Reading a minibinder's interface with a glyoxalase-like protein

The target is a glyoxalase-like domain-containing protein from Actinomycetes, and the binder is an 80-residue miniprotein.

Target sequence: MIDCREPARLVAFWAEALRYRPQPPPDGYPTWRDWYLSIGIPPEELGEGDCADRLEDPTGAGPRIWFQPVPEQKSIKNRLHIDLKVGGGRGVPLAIRRSRVDAEVARLLPLGARVLGGMDAPENDHYSVQLADPEGNEFCVV

Starting binder sequence: GKIKLSRKIKENLWAGMFFYPNPDDPDTYDVLVETYNGPDDSYFLDDEPFTLRYYGIVKNEDEAEEVFEEAYDQFYDMYN

In silico complex, binder last:
């Protein structure tokens, strides 16, 4: 679960970033909004639209992700971080891993990511870039 | 780093905790809990598409174990 201000914005970003899809609402409900209303969430606590706030891995192997809206007055830093592993691991030469990481960063920037920093430590056989998602949640590409 | 705690999430998936002194505050420790793939609780392989990581700053080992339980429950629910 990732706390956020605008679930729809993060769902759109992370769906593209992870190549995940929106999790469909429960059977019998056309939208997540219909589901939330049916369990007693007041309409004024739901934003606009379908209230789709969950992602799933189309392959079924990876974790589900829920984006939970939080009160506006709270500045909450999420303790959960995601490492996107695109380099292929230590069996892949570092120069190739750098190229793969840089390509992924270039893909993520127009989606709304922002570079915060990184680590280029050839003595430790390591290369990574630290990014922020559209709400400033930190994650890494490695 | 040395894994302090580990627990199975599902087949070939584990959560492991690292616990080390905070260099900026000698009264606290950094806690990192990560997912990793493997047949056992060894921390050497990281060839999965992505890793979940969970951070905490704690004063002692008991608080670190609480962070581990929070991270593990979240990881377990996300994968199961």
């Amino acid at each position: 679960m990732i706390d956020c201000r605008e679930p729809a914005r993060l769902v759109a970003f992370w769906a593209e970033a992870l190549r995940y899809r929106p999790q469909p609402p429960p059977d019998g409900y056309p939208t997540w909004r219909d589901w939330y209303l049916s369990i007693g969430i007041p309409p004024e606590e739901l934003g606009e639209g379908d209230c789709a706030d969950r992602l799933e891995d189309p392959t079924g192997a990876g974790p589900r992700i829920w984006f939970q809206p939080v009160p506006e007055q709270k500045s909450i830093k999420n303790r959960l971080h995601i490492d996107l592993k695109v380099g292929g691991g230590r069996g892949v030469p570092l120069a190739i891993r750098r190229s793969r990481v840089d390509a992924e960063v270039a893909r993520l920037l127009p989606l709304g990511a922002r570079v915060l920093g990184g680590m280029d430590a050839p003595e430790n056989d390591h290369y990574s870039v630290q990014l922020a998602d559209p709400e400033g949640n930190e994650f890494c590409v490695v | 780093g040395k894994i302090k705690l580990s627990r199975k999430i599902k087949e070939n998936l584990w959560a492991g905790m690292f616990f080390y002194p905070n260099p900026d505050d000698p009264d606290t420790y950094d806690v990192l809990v990560e997912t990793y793939n493997g047949p056992d609780d060894s921390y050497f392989l990281d060839d999965e598409p992505f890793t979940l990581r969970y951070y905490g700053i704690v004063k002692n080992e008991d608080e670190a174990e609480e962070v581990f339980e929070e991270a593990y429950d979240q990881f377990y629910d996300m994968y199961n």

The site centers on target residues R79 to K85, mostly a strand, flanked by L18, Y20 and the stretch from A61 to W66. The binder's fourth strand pairs with the target strand through backbone hydrogen bonds, while its helix lies near target P63, R64 and L80.

All structures here are predicted, and each substitution's effect is inferred from how a model rates the interface, with nothing measured. Every trial alters the binder and is compared with the parent sequence, the leading design at that point.

What happens with D to S at position 46 and T to S at position 51? Predicted affinity holds steady, and the parent sequence stays. In the binder's loop, S46 grazes target K85, where D46 had no consistent partner. On the strand, S51 keeps the backbone hydrogen bond to target D83 but loses threonine's bond to K85, which therefore seems dispensable.

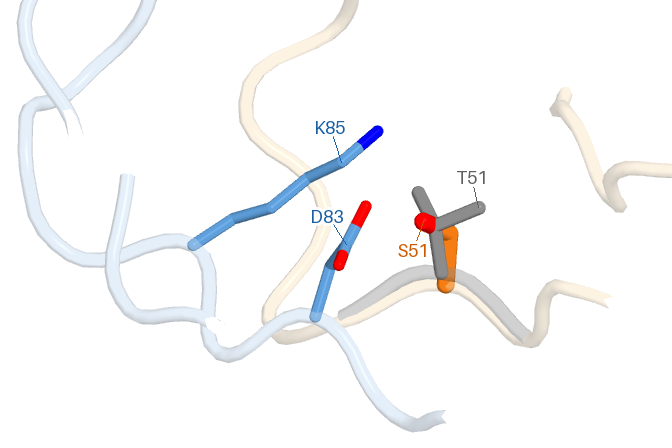
T to S at position 51 beside target D83 and K85, with the old side chain gray, the new one orange and target residues blue. Only one of the repeated predictions is pictured each time, with dashes for its possible hydrogen bonds; the text follows the consensus of the predictions, so the two can differ.

How does T to S at position 51 fare alongside L to F at position 52? Computed binding is essentially unchanged, and neither is kept. This time S51 retains both of threonine's interactions. The strand residue L52 rests against target P63, and the larger phenylalanine also reaches I65, L80 and I82. This hydrophobic patch accepts a ring without evidently rewarding it.

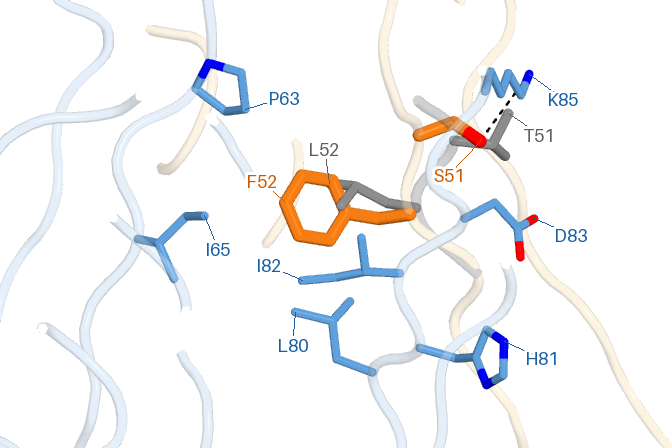
L to F at position 52 and T to S at position 51, among target residues including P63, I65, I82 and K85.

What follows from V to Y at position 67 and D to E at position 77, both in the helix? The pair performs like the parent sequence in silico and is dropped. Y67 loses valine's faint touch on target R79. E77 preserves the hydrogen bond to target R64, which involves backbone. Binder Q74 and F75 lose their contacts with target M1 and L80, respectively, at no apparent cost.

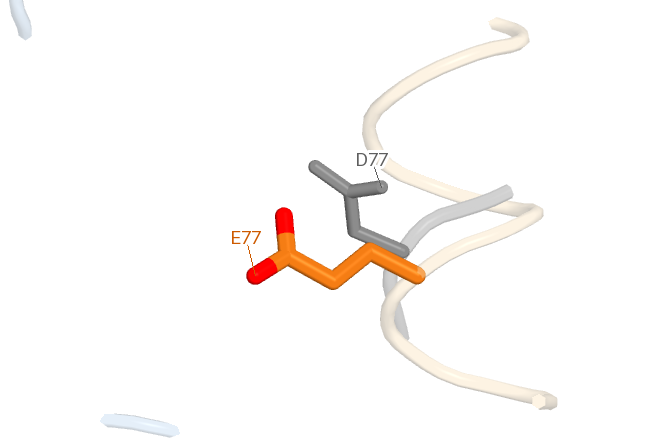
D to E at position 77, with no target residue near enough to draw.

What about T to E at position 51 with Y to W at position 54? The modelled interface rates about the same, so the parent sequence remains. E51 forms a salt bridge with target K85 but also lies near the negative D83, and the attraction and repulsion may offset each other. Further along the strand, W54 covers target R79 and L80 just as tyrosine did.

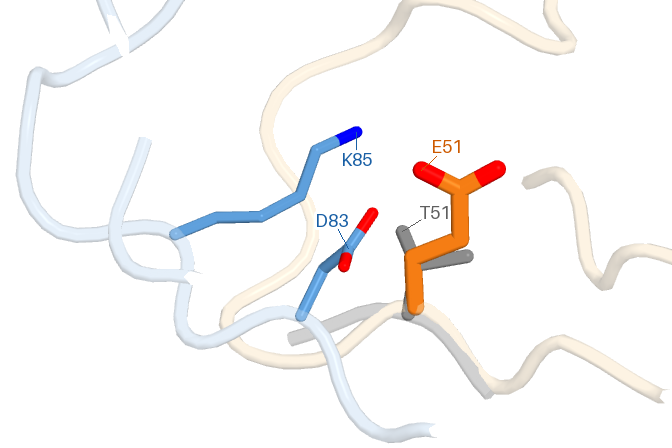
T to E at position 51, with target D83 and K85.

How does the design respond to Y to T at position 55 and Y to V at position 79? Predicted affinity falls, and both are discarded. T55 keeps the strand's backbone bonds to target R79. In the helix, binder Y79 lay across target G62 and P63, whereas the smaller valine reaches only P63. Binder T51, L52 and Q74 also lose contacts. Reduced coverage of the target loop is a plausible cause, though neither substitution is tested alone.

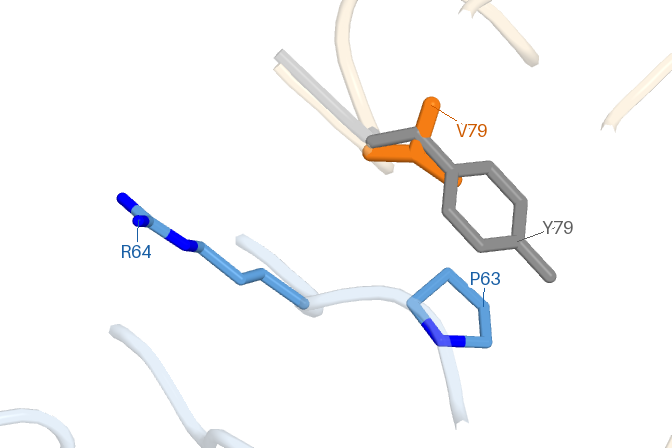
Y to V at position 79 near target P63 and R64, with the old binder laid onto the new pose.

What comes of Y to A at position 54 and Y to S at position 55? This pair is predicted to destabilize the complex and is not retained. Alanine gives up the ring's contact with target R79 and L80, and S55 no longer makes the backbone bonds to R79. New hydrogen bonds from binder R53 to target H81 and from binder N80 to target R64 do not compensate. Shrinking both side chains may leave this end of the strand poorly supported.

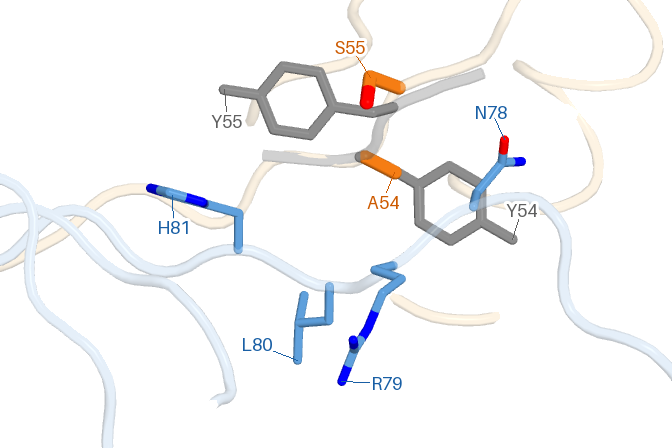
Y to A at position 54 and Y to S at position 55, beside target N78, R79, L80 and H81.

Does L to M at position 52 make a difference? Computed binding stays level, and leucine remains. The flexible methionine trades target P63 for L80 and I82. Together with the phenylalanine variant, this suggests that several sizeable hydrophobic side chains serve equally here.

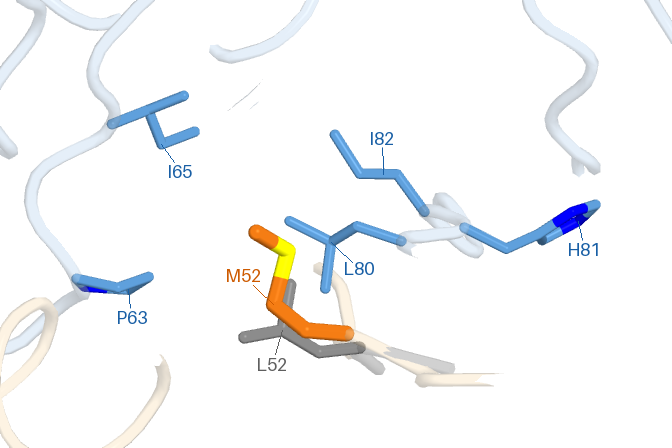
L to M at position 52, with target P63, I65, L80, H81 and I82.

What do Y to M at position 55 and G to P at position 56 do? They leave predicted affinity about where it was and are not adopted. M55 leans on target H81 but loses the backbone bonds to R79, and P56 loses glycine's light touch on R79. The salt bridge from binder E70 to R79 also disappears. New contacts from binder L52 to target I82 and binder Y54 to target N78 may compensate, or those links to R79 may matter little.

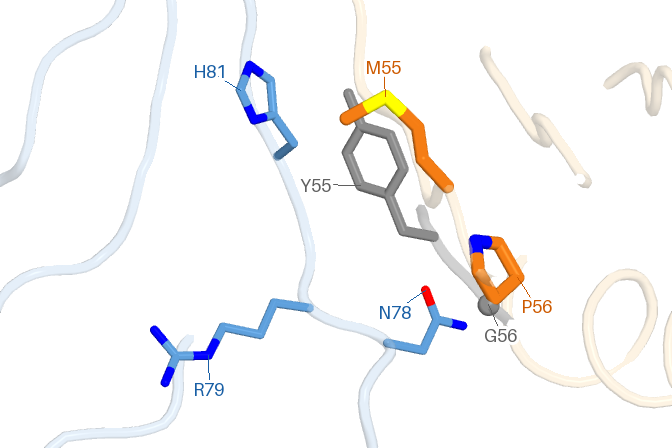
Y to M at position 55 and G to P at position 56, near target N78, R79 and H81.

What is the effect of F to I at position 50? Predicted affinity rises sharply, and this design becomes the parent sequence. On the strand, F50 sat among target L18, Y20, P63, I82 and L84. Isoleucine keeps L18, Y20 and P63 but lets go of the others, while binder N80 gains a hydrogen bond to target R64.

Lost contacts do not readily explain so large a gain. One possibility is that the ring crowds this hydrophobic pocket, whereas the smaller, beta-branched isoleucine, which favors strands, lets the two backbones pair more comfortably.

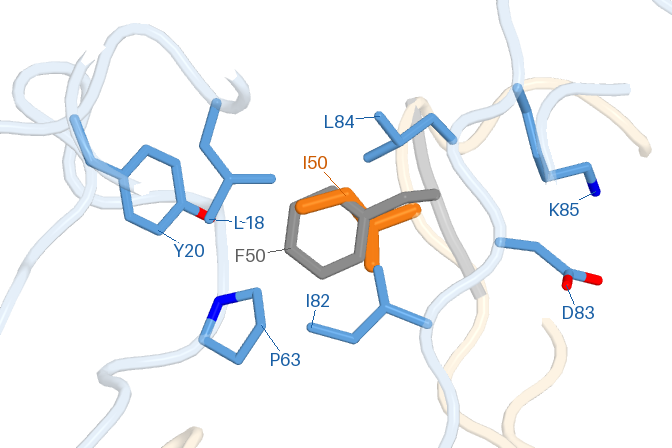
F to I at position 50, among target residues including L18, Y20, P63, I82 and L84.

With I50 in place, how do T to R at position 51 and Q to L at position 74 perform? The modelled interface improves, and both enter the parent sequence. R51 keeps the backbone bond to target D83 and adds a salt bridge to it, despite lying against the positive K85. In the helix, Q74 only brushed target M1 and L80, while leucine settles against the hydrophobic W66 and L80.

Binder M78 also gains W66 and binder D46 bonds to the backbone of target R90, though the bond from binder N80 is lost. Charge pairing and hydrophobic burial could both contribute, and this trial cannot separate them.

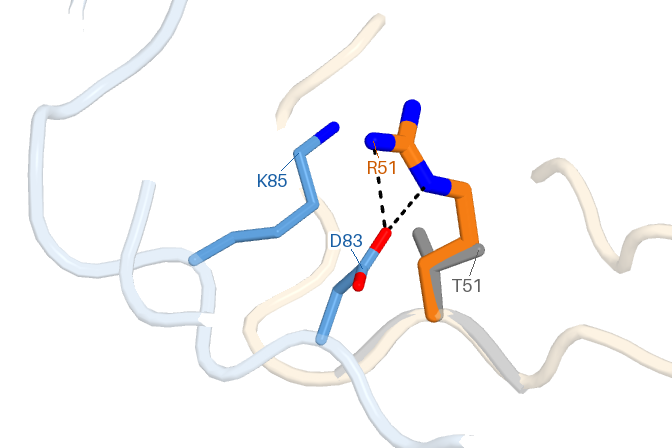
T to R at position 51, with target D83 and K85.

What happens with R to Y at position 51? The variant underperforms in silico, so arginine stays. Tyrosine retains the backbone bond and still lies against target D83 and K85, but it cannot form the salt bridge. Pairing with D83 thus appears to be worth more than relief from the like charge of K85.

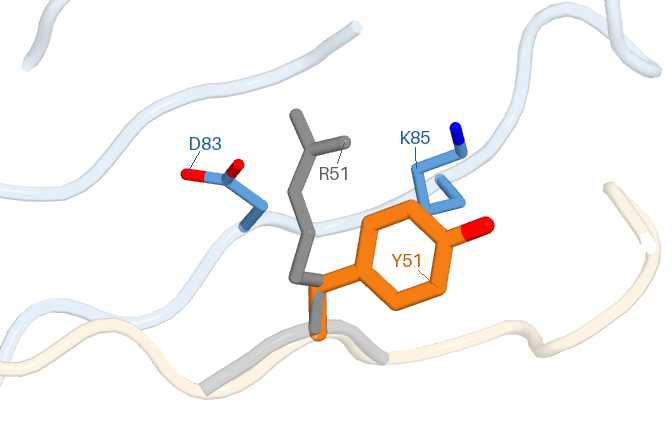
R to Y at position 51, with target D83 and K85.

How do E to I at position 70 and L to F at position 74 affect the complex? Computed binding goes down, and neither is carried forward. Isoleucine removes the helix's salt bridge to target R79, and F74 makes no lasting contact where leucine met W66 and L80. Since that bridge vanished earlier without a net penalty, the lost leucine contacts are the likelier cause, though this is unproven.

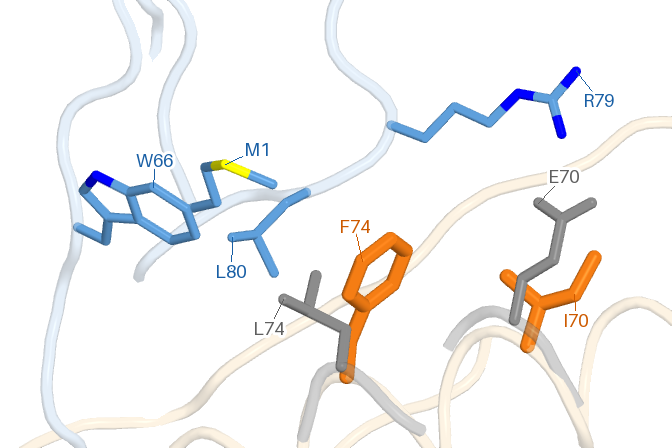
E to I at position 70 and L to F at position 74, with target M1, W66, R79 and L80.

Does E to L at position 48 matter? The modelled interface rates much as before, and glutamate stays. This loop residue forms a salt bridge with target K85, which leucine merely skims. Binder K10 and D46 also lose hydrogen bonds to the backbone of target A61 and R90, respectively. These peripheral polar links seem to contribute little.

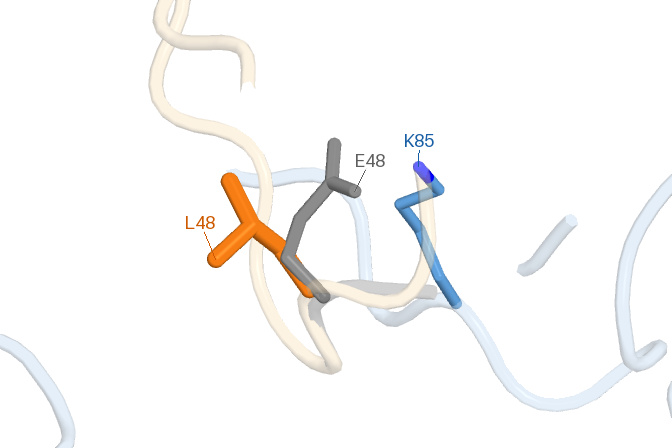
E to L at position 48, beside target K85.

What does Y to E at position 55 bring? Predicted affinity shows no real shift, so the parent sequence stands. Like tyrosine, glutamate pairs with the backbone of target R79 and lies against H81, and it adds a further backbone-mediated bond to R79. Position 55 evidently does not need a ring.

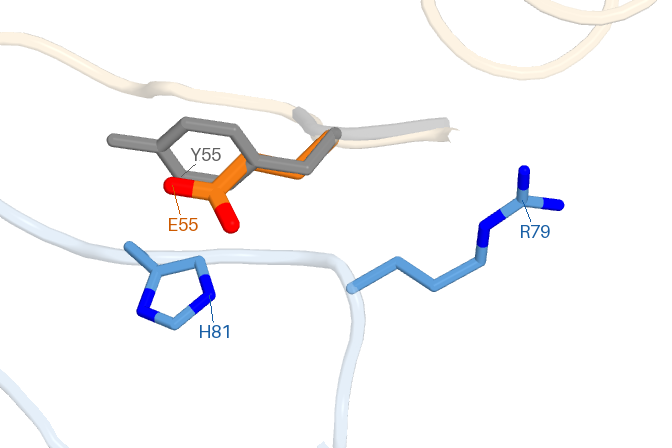
Y to E at position 55, with target R79 and H81.

What results from I to F at position 50 combined with L to F at position 74? The pair is predicted to destabilize the complex severely and is rejected. In the current parent sequence, I50 rests only on target P63, while phenylalanine also reaches L18, Y20, G62 and L84. F74 leaves target W66 and L80 for M1, and binder L52 loses L80. Both substitutions may hurt, but the earlier single change at position 50 suggests that restoring its ring accounts for much of the drop.

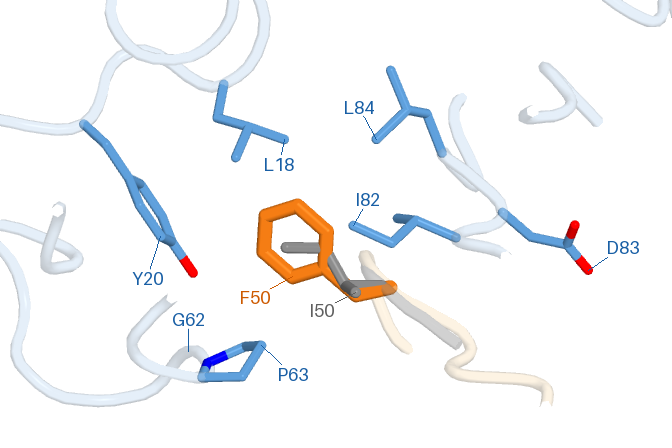
I to F at position 50, among target residues including L18, Y20, G62, P63 and L84.

How about G to D at position 56? It matches the parent sequence in silico and is not kept. Glycine has no consistent partner, whereas aspartate forms a salt bridge with target R79. Binder Y54 gains a hydrogen bond to R79 as Y55 loses target H81. Adding a charge pair at this end of the strand brings no net benefit.

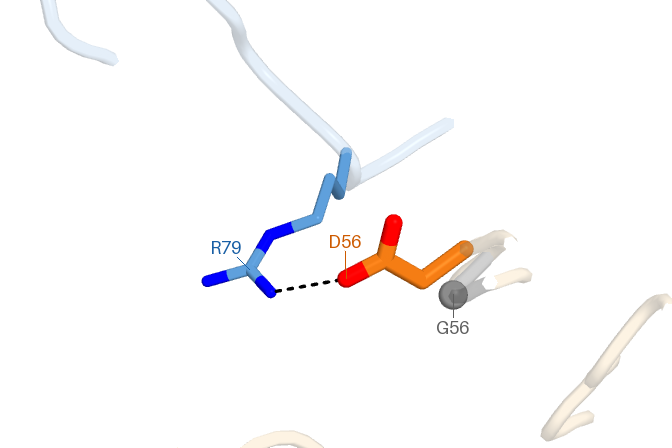
G to D at position 56, beside target R79.

What is the result of M to L at position 78? The modelled interface deteriorates, and methionine stays. From the helix, M78 spans target P63, W66 and L80. Leucine keeps W66 and the backbone bond to R64 but loses P63 and L80. Methionine's longer, unbranched side chain probably fits between these residues in a way leucine cannot.

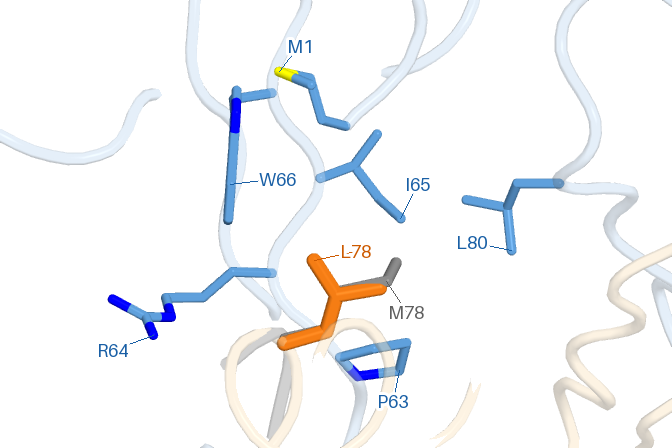
M to L at position 78, with target residues including P63, R64, W66 and L80.

What does D to E at position 46 do? Computed binding hardly moves, and aspartate is retained. The longer glutamate keeps the hydrogen bond to the backbone of target R90 and exchanges a salt bridge with K85 for contact with G89. Again, the loop's charge pairing with K85 appears optional.

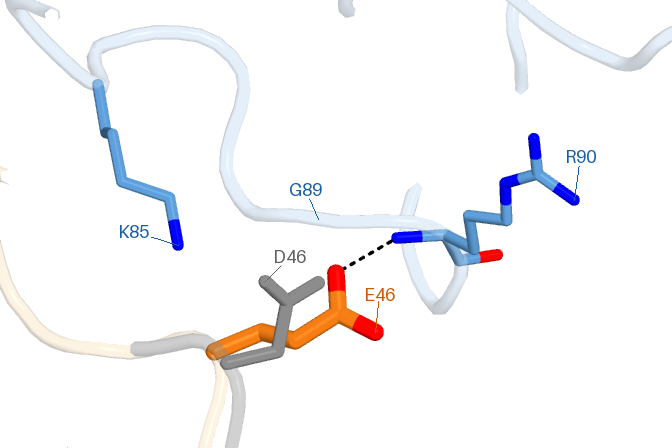
D to E at position 46, with target K85, G89 and R90.

The best design overall carries F to I at position 50, T to R at position 51 and Q to L at position 74. It far outperforms the starting binder in silico, and its interface is predicted with confidence.

Final binder sequence: GKIKLSRKIKENLWAGMFFYPNPDDPDTYDVLVETYNGPDDSYFLDDEPIRLRYYGIVKNEDEAEEVFEEAYDLFYDMYN

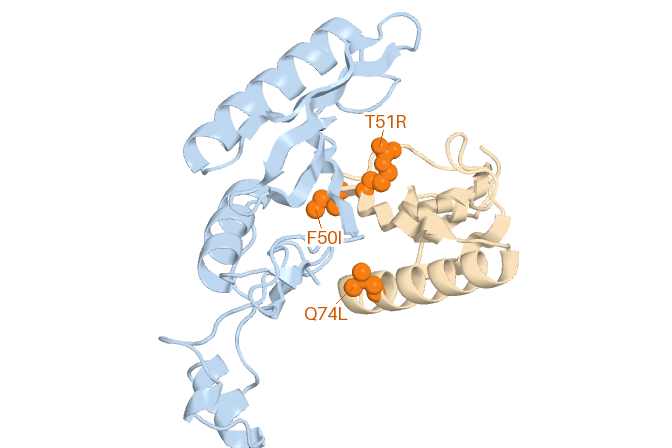
The whole final complex, with the target pale blue, the binder pale orange and the side chains that differ from the start as orange spheres.

For this target, the predictions favor a binder strand whose positions 49, 51, 53 and 55 pair with the backbone of target K85, D83, H81 and R79. The clearest preference is for compact, branched isoleucine over phenylalanine at binder position 50, near target P63. Arginine is favored at position 51, where it joins binder R53 in pairing with target D83, and position 52 accepts various sizeable hydrophobic residues.

On the binder's helix, the predictions favor methionine at position 78 to span target P63, W66 and L80. With less certainty, because they were changed only in pairs, they also favor leucine at 74 against W66 and L80, tyrosine at 79 over G62 and P63, and a large ring at strand position 54. Salt bridges from positions 46, 48 and 56 make little predicted difference. The choices to avoid are phenylalanine at 50 and probably at 74, tyrosine in place of R51, leucine at 78, and small side chains at 54 and 55 together.